Substitutions in a nanobody against a Bacillaceae ferredoxin

The target was a ferredoxin from Bacillaceae, with this sequence: MMPYFTWVDKETCIACGLCGAIAENVFDYDDEGLAYGKLDCNKGTSPIPTEDEEEFMEAYESCPTESIKKQSSPYR

The starting nanobody, numbered sequentially rather than by an antibody scheme, was: QVQLVESGGGLVQAGGSLRLSCAASGFTIRDKYTYWYRQAPGKEREWVAAIEGAEGITRYADSVKGRFTISRDNAKNTVYLQMNSLKPEDTAVYYCNVIEVISRGRVNDYWGQGTQVTVSA

In silico complex, binder last:
Amino acid sequence: MMPYFTWVDKETCIACGLCGAIAENVFDYDDEGLAYGKLDCNKGTSPIPTEDEEEFMEAYESCPTESIKKQSSPYR
Amino acid sequence: QVQLVESGGGLVQAGGSLRLSCAASGFTIRDKYTYWYRQAPGKEREWVAAIEGAEGITRYADSVKGRFTISRDNAKNTVYLQMNSLKPEDTAVYYCNVIEVISRGRVNDYWGQGTQVTVSA
Repeated sequence: MMPYFTWVDKETCIACGLCGAIAENVFDYDDEGLAYGKLDCNKGTSPIPTEDEEEFMEAYESCPTESIKKQSSPYR
Repeated sequence: QVQLVESGGGLVQAGGSLRLSCAASGFTIRDKYTYWYRQAPGKEREWVAAIEGAEGITRYADSVKGRFTISRDNAKNTVYLQMNSLKPEDTAVYYCNVIEVISRGRVNDYWGQGTQVTVSA
């Protein structure tokens, strides 16, 4: 099973509380309340741990603005 | 039986106002995450407004800021979208979505059937 890599597009993120409520092990909030991937400072370069994949996928599918990005290889 | 029912749509002239309602039954909306979306013919569904969590924090898409207001009446178990200064580009089917976070990684995701809003020039 290939790992996922993620980052949050802060230009489209609405600072909602949903992704942190669903996936607190993957997402946190910056000083402006915008979500970001906390594993790697939003760079998309660290694989999501297997134990966190379910909560990540739920947050990804639930994001109202599709600001959570996902792919099977590291972002550069 | 869990249900969301939108109402209040209709035909209105540009510059007019409408108030949409999203009435919930079978669960309470007080501490849930409620979103309004809209979808115009031939376009992808887009997020419009949010009222989130027990604190009721509100957010709006740039295209509707200053014109639309989301609110929640916990006693009536209903969320509202007050739409003012309507434009033809606001024409769409409006959907109410409620997300209930049961636990980390587990949600219930409820959708209404939608209500049509048509704004004539």

All structures and effects on binding described here were predicted by computation, not measured in a laboratory.

The first variant, Y35R+G105E, was compared with the starting nanobody as the reference. Y35 in CDR1 had rested against target L18 and P64, while G105 in CDR3 had formed a backbone hydrogen bond with target I22. Predicted affinity decreased. No reliable binding pose emerged, possibly because arginine put a charge on a nonpolar patch or because glutamate faced an acidic surface.

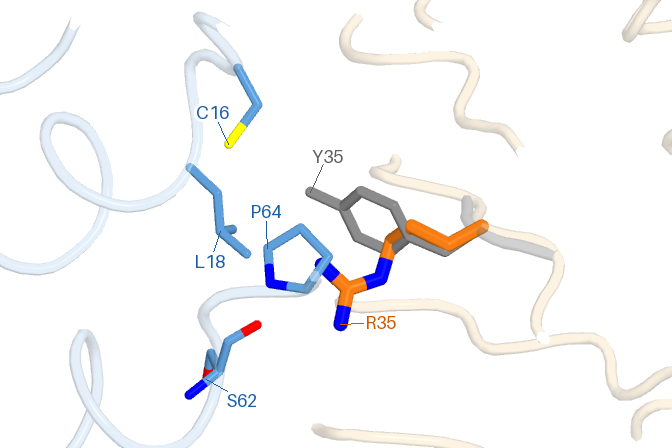
Y35R laid onto the earlier pose near target C16, L18, S62 and P64, with the old side chain gray, the new one orange and target residues blue. These views use one predicted model apiece and draw its polar contacts as dashes; the description keeps to bonds found in a majority of the models.

I102L altered a CDR3 residue that had no persistent contact with the target. Predicted binding was essentially unchanged. Leucine found no lasting partner either, and the reference was kept.

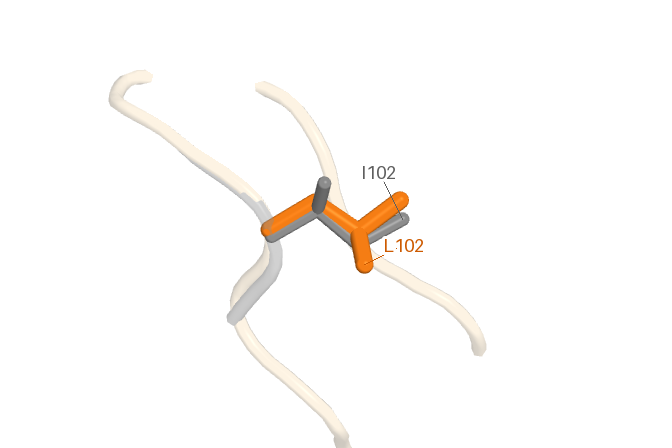
I102L, with no target residue near enough to draw.

Y35F removed the hydroxyl from the ring lying against target L18 and P64. Predicted affinity increased, and this variant became the reference. Phenylalanine kept both contacts, although binder Y33 and E52 lost touch with target G17. The nonpolar patch probably suited a ring with no polar group to bury.

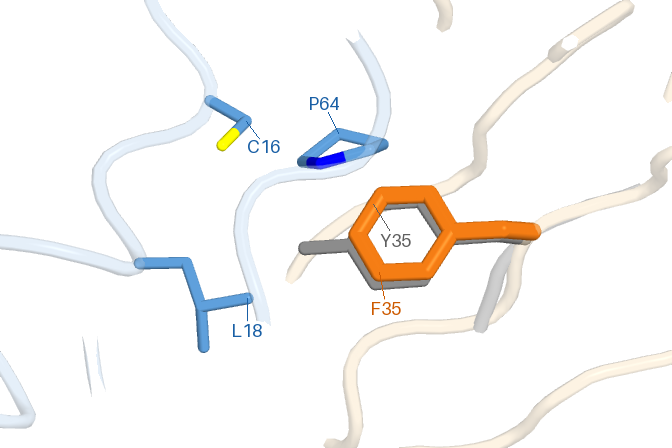
Y35F with target C16, L18 and P64.

I99L+G105E changed two CDR3 positions: I99, which touched target L18 and S62, and the glycine bonded to target I22. The variant scored far below the reference and had no dependable pose. Both variants containing G105E had now lost their pose, suggesting repulsion from the acidic target, but that substitution was never tested alone.

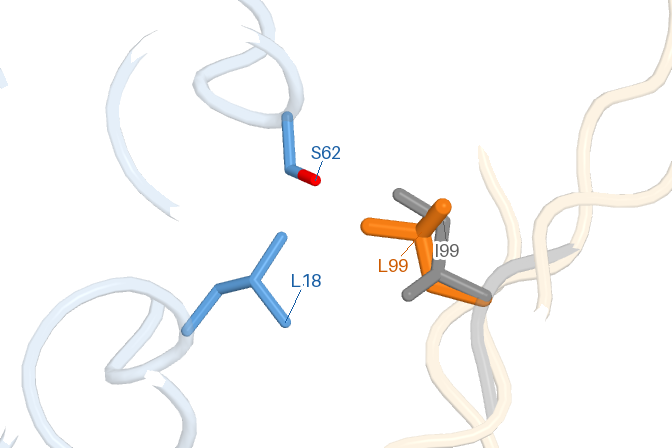
I99L laid onto the earlier pose beside target L18 and S62.

F35D+R59S replaced the ring on target L18 and P64 along with a CDR2 arginine that lay against target I14 and A15 and hydrogen-bonded to their backbone. Predicted affinity fell sharply. The model could not place the nanobody with confidence. Aspartate is costly to bury, and serine was probably too short to stand in for arginine.

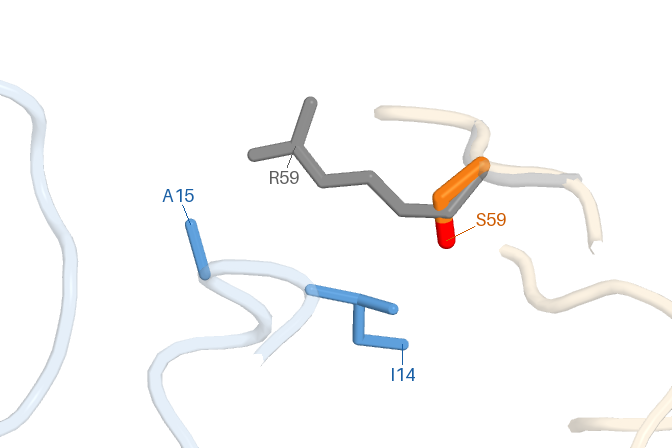
R59S laid onto the earlier pose beside target I14 and A15.

In Y33I+R104G, the outgoing CDR1 tyrosine had touched target L18, and the CDR3 arginine had formed salt bridges with target E24 and E55. Predicted binding was greatly reduced. No convincing complex was found, plausibly because the variant gave up both an aromatic surface and a charge complementary to the target.

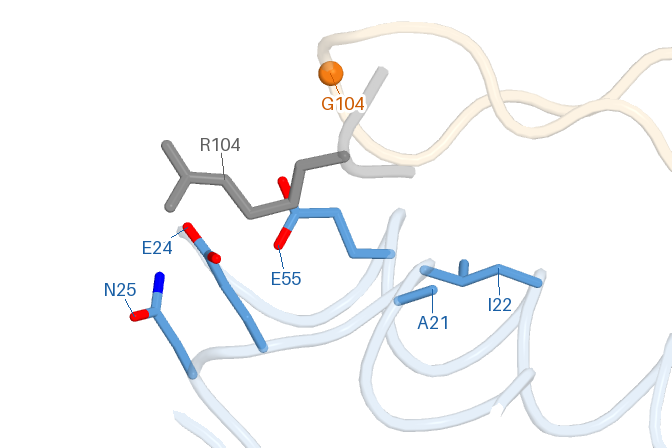
R104G with target A21, I22, E24, N25 and E55.

Y33F+E52L changed the tyrosine on target L18 and a CDR2 glutamate lying against target C16. Predicted affinity rose substantially, making this the new reference. F33 touched target G17 as well as L18, and L52 stayed on C16. Shedding a hydroxyl and a negative charge likely suited this largely nonpolar stretch, though the two contributions could not be separated.

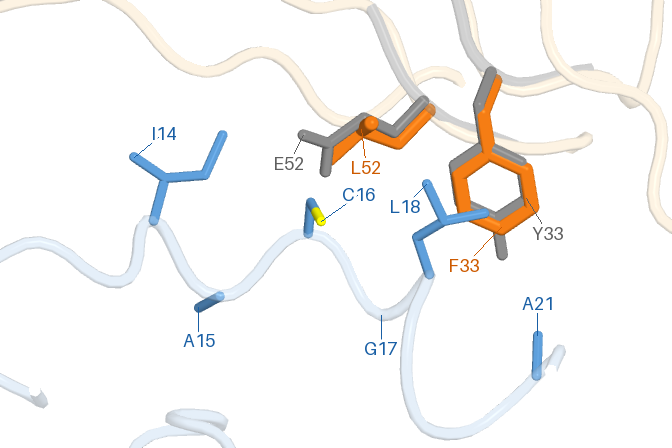
Y33F+E52L with target C16, G17, L18 and their neighbors.

I99V+V107F shrank the side chain on target L18 and S62 and enlarged the CDR3 valine on target I22 and E58. It was a much poorer predicted binder. V99 no longer reached S62, F107 kept the valine's partners, and binder E44 came near the like-charged target E66. The bulkier ring may have shifted the fit while the shorter residue left a gap.

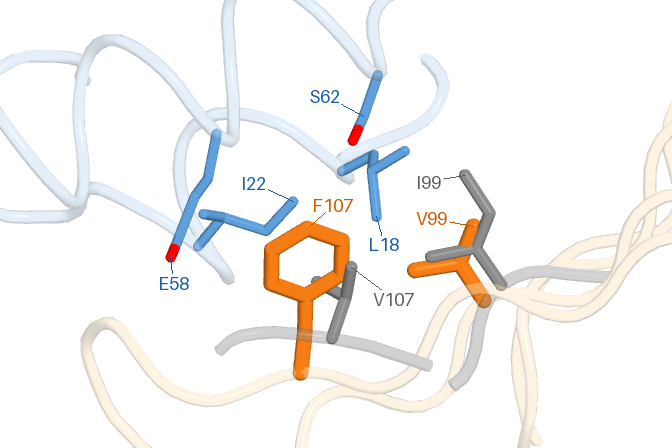
I99V+V107F with target L18, I22, E58 and S62.

F35I exchanged the ring on target L18 and P64 for a branched aliphatic side chain. Predicted affinity decreased steeply. I35 retained only P64, and binder F33 lost target G17. Hydrophobicity alone was evidently insufficient, and the ring's reach toward L18 seemed to matter.

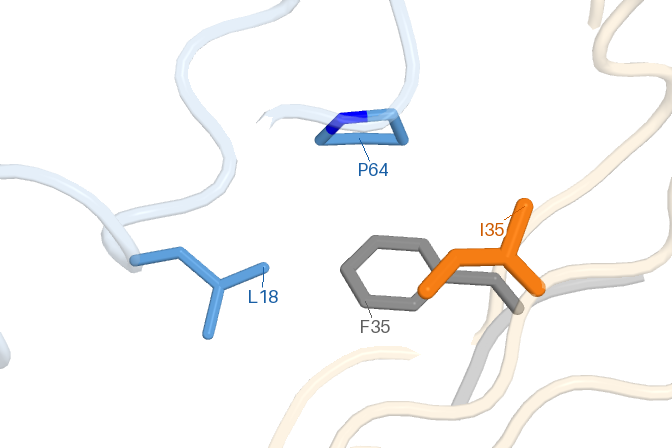
F35I with target L18 and P64.

I99Y+V101A replaced the isoleucine on target L18 and S62 and the CDR3 valine on target A21. This variant scored well below the reference. Y99 kept the same partners, but A101 made no lasting contact. Lost packing at A21 or crowding by the tyrosine could have been responsible.

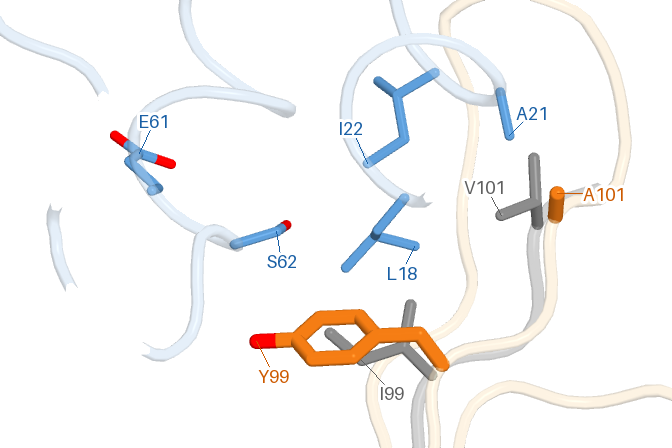
I99Y+V101A with target L18, A21, I22, E61 and S62.

F33T+F35W altered both CDR1 rings, which together covered target G17, L18 and P64. Predicted binding was severely reduced, and no reliable pose remained. Threonine may have covered too little of the patch, or tryptophan may have been too large for it.

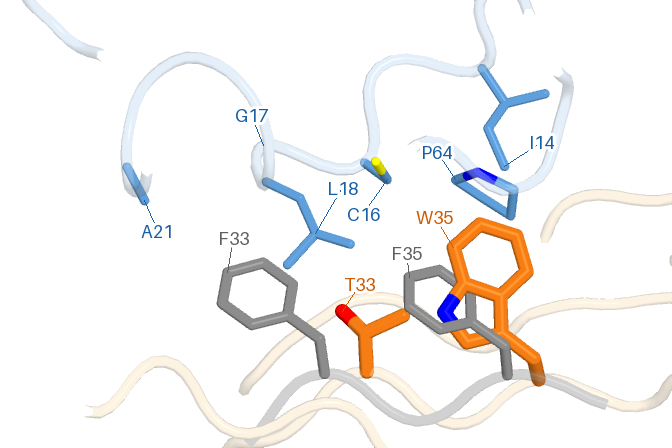
F33T+F35W with target C16, G17, L18, P64 and nearby residues.

L52Y put a hydroxyl-bearing ring in place of the leucine on target C16. Predicted affinity fell markedly. Y52 still touched C16 and made a hydrogen bond to the backbone of target A15, while binder R59 lost its own bond to that residue. The new bond thus seemed only to replace an existing one, perhaps at the cost of burying a polar group.

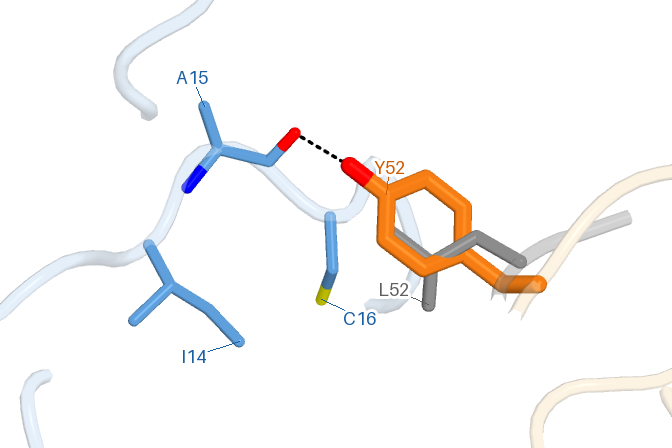
L52Y with target I14, A15 and C16.

F33L+F35I made aliphatic residues of the rings on target G17, L18 and P64. The result was a far poorer predicted binder. L33 touched target C16 and L18, and I35 only P64. Binder W47, R59 and I99 also lost contacts with target P64, A15 and S62, respectively, suggesting a general loosening. F35I had been harmful alone, so the effect of F33L remained unclear.

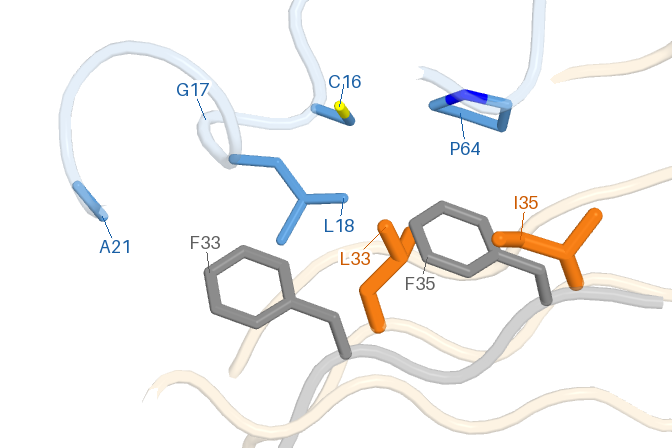
F33L+F35I with target C16, G17, L18, A21 and P64.

L52F+D109K changed the leucine on target C16 and a CDR3 aspartate with no stable target contact. Predicted binding was improved, and the variant became the reference. F52 stayed on C16, while K109 formed a salt bridge with target E58 and a hydrogen bond to target S62. Binder R59 lost its bond to target A15, as it had with L52Y. Reversing the charge beside an acidic helix was a plausible source of the gain, but neither substitution was tested alone.

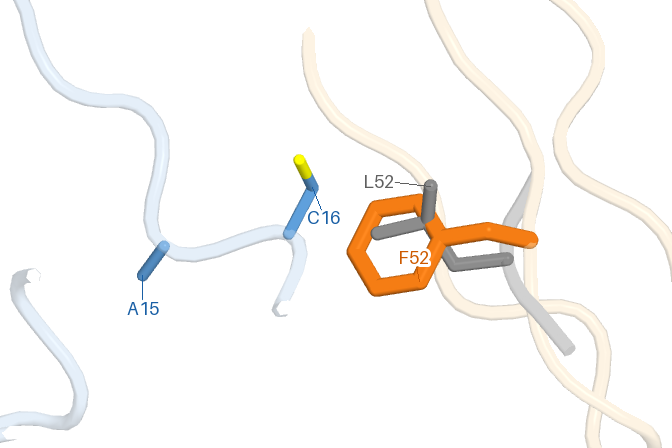
L52F with target A15 and C16.

F33Q+G105L replaced the ring on target G17 and L18 and the glycine bonded to the backbone of target I22. Predicted affinity decreased greatly. Q33 touched L18 and hydrogen-bonded to the target C16 backbone, and binder F52 gained target A15. L105 lay against target E54 and E55 without the I22 bond. The new contacts apparently could not make up for the missing ring and backbone pairing.

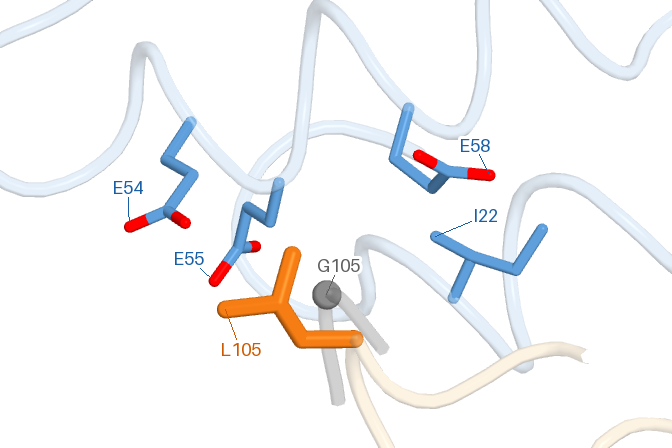
G105L with target I22, E54, E55 and E58.

R59N+R104Y exchanged two arginines, one hydrogen-bonded to the target I14 backbone and the other paired with target E24 and E55. The variant scored far below the reference. N59 touched I14 without the bond, and Y104 touched E24 but formed no salt bridge. Neutral side chains probably served this acidic target less well.

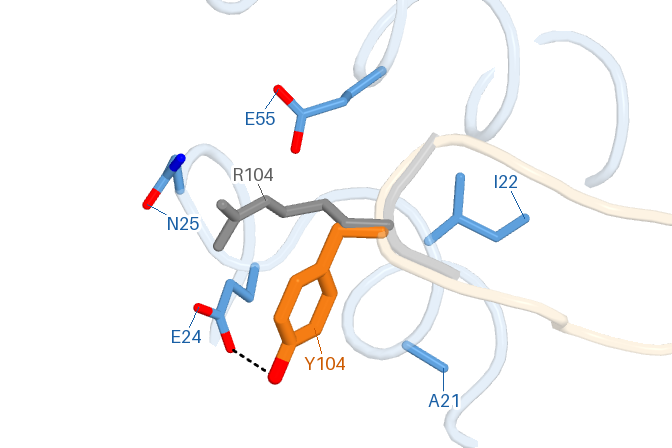
R104Y with target A21, I22, E24, N25 and E55.

F35L placed leucine where the ring had spanned target L18 and P64. Predicted affinity fell a long way. Like isoleucine, leucine held only P64, and binder F33 again lost target G17. The repeated pattern supported a need for a flat ring able to reach both partners.

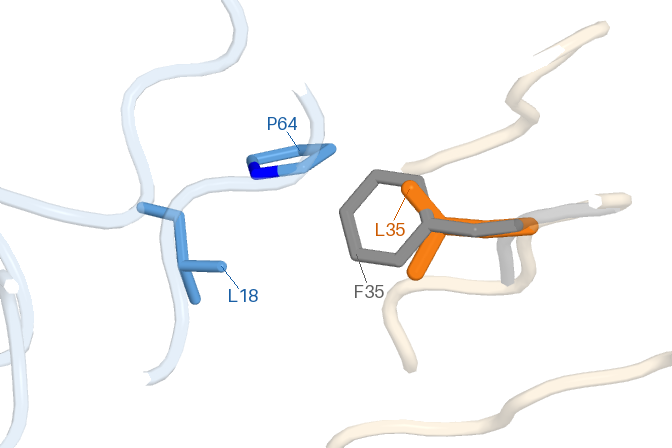
F35L with target L18 and P64.

V101R+G105S changed the valine on target A21 and the glycine paired with target I22. Predicted binding was strongly reduced. R101 touched A21 and hydrogen-bonded to its backbone, while S105 kept the I22 bond and reached target E55. These contacts did not explain the decline, although the loop may have been strained without its glycine.

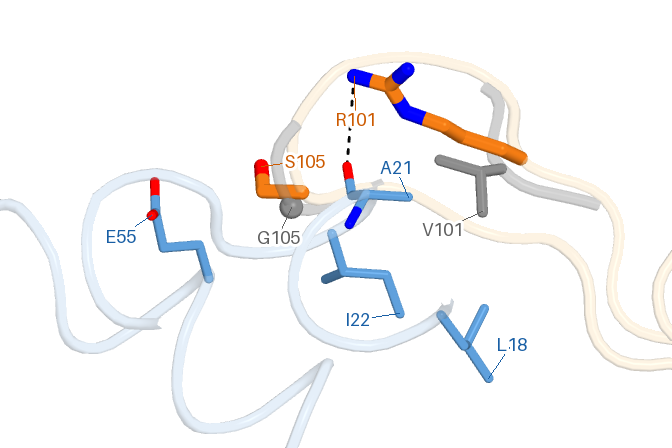
V101R+G105S with target L18, A21, I22 and E55.

F33R+R104N replaced the ring on target G17 and L18 and the arginine bridging target E24 and E55. Predicted affinity decreased. R33 touched L18 and hydrogen-bonded to the backbone of target C16 and G17, and N104 hydrogen-bonded to E55. Binder F52 and V101 gained target A15 and I22, respectively. These additions probably compensated only partly for the lost ring and salt bridges.

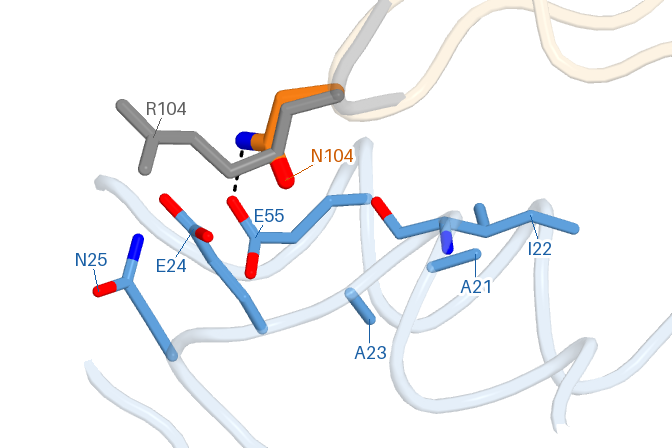
R104N with target E24, N25, E55 and their neighbors.

The best design overall was the variant that introduced L52F+D109K, which differed from the start by Y33F+Y35F+E52F+D109K. It was a far better predicted binder than the starting nanobody, and its interface was modelled with confidence.

Its sequence was: QVQLVESGGGLVQAGGSLRLSCAASGFTIRDKFTFWYRQAPGKEREWVAAIFGAEGITRYADSVKGRFTISRDNAKNTVYLQMNSLKPEDTAVYYCNVIEVISRGRVNKYWGQGTQVTVSA

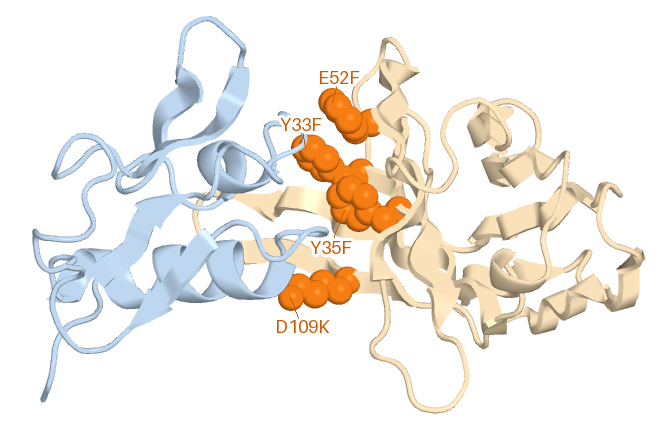
The whole final complex, with the target pale blue, the binder pale orange and the side chains that differ from the start as orange spheres.

The predictions favored nonpolar rings over the target's C16, G17, L18 and P64. The clearest preference was for phenylalanine at binder position 35, where it outperformed tyrosine, isoleucine and leucine in single substitutions. Phenylalanine at 33 and leucine or phenylalanine at 52 were favored only as parts of pairs. Framework Y37 and W47, never varied, completed the cover of target P64, with W47 also on I14 and T65.

Around this core, the predictions favored positive charge, with binder R104 facing target E24 and E55 and K109 facing E58, while R59 bonded to the target I14 backbone. They also favored keeping the compact aliphatic I99, V101 and V107 against the target's helices and G105 paired with target I22, although all the evidence for these positions came from double substitutions. The changes to avoid, by these predictions, were smaller or charged residues at 35, tyrosine at 52, side chains at 105 and loss of either arginine. Extra hydrogen bonds did not reliably raise predicted affinity when they came at the expense of nonpolar packing or salt bridges.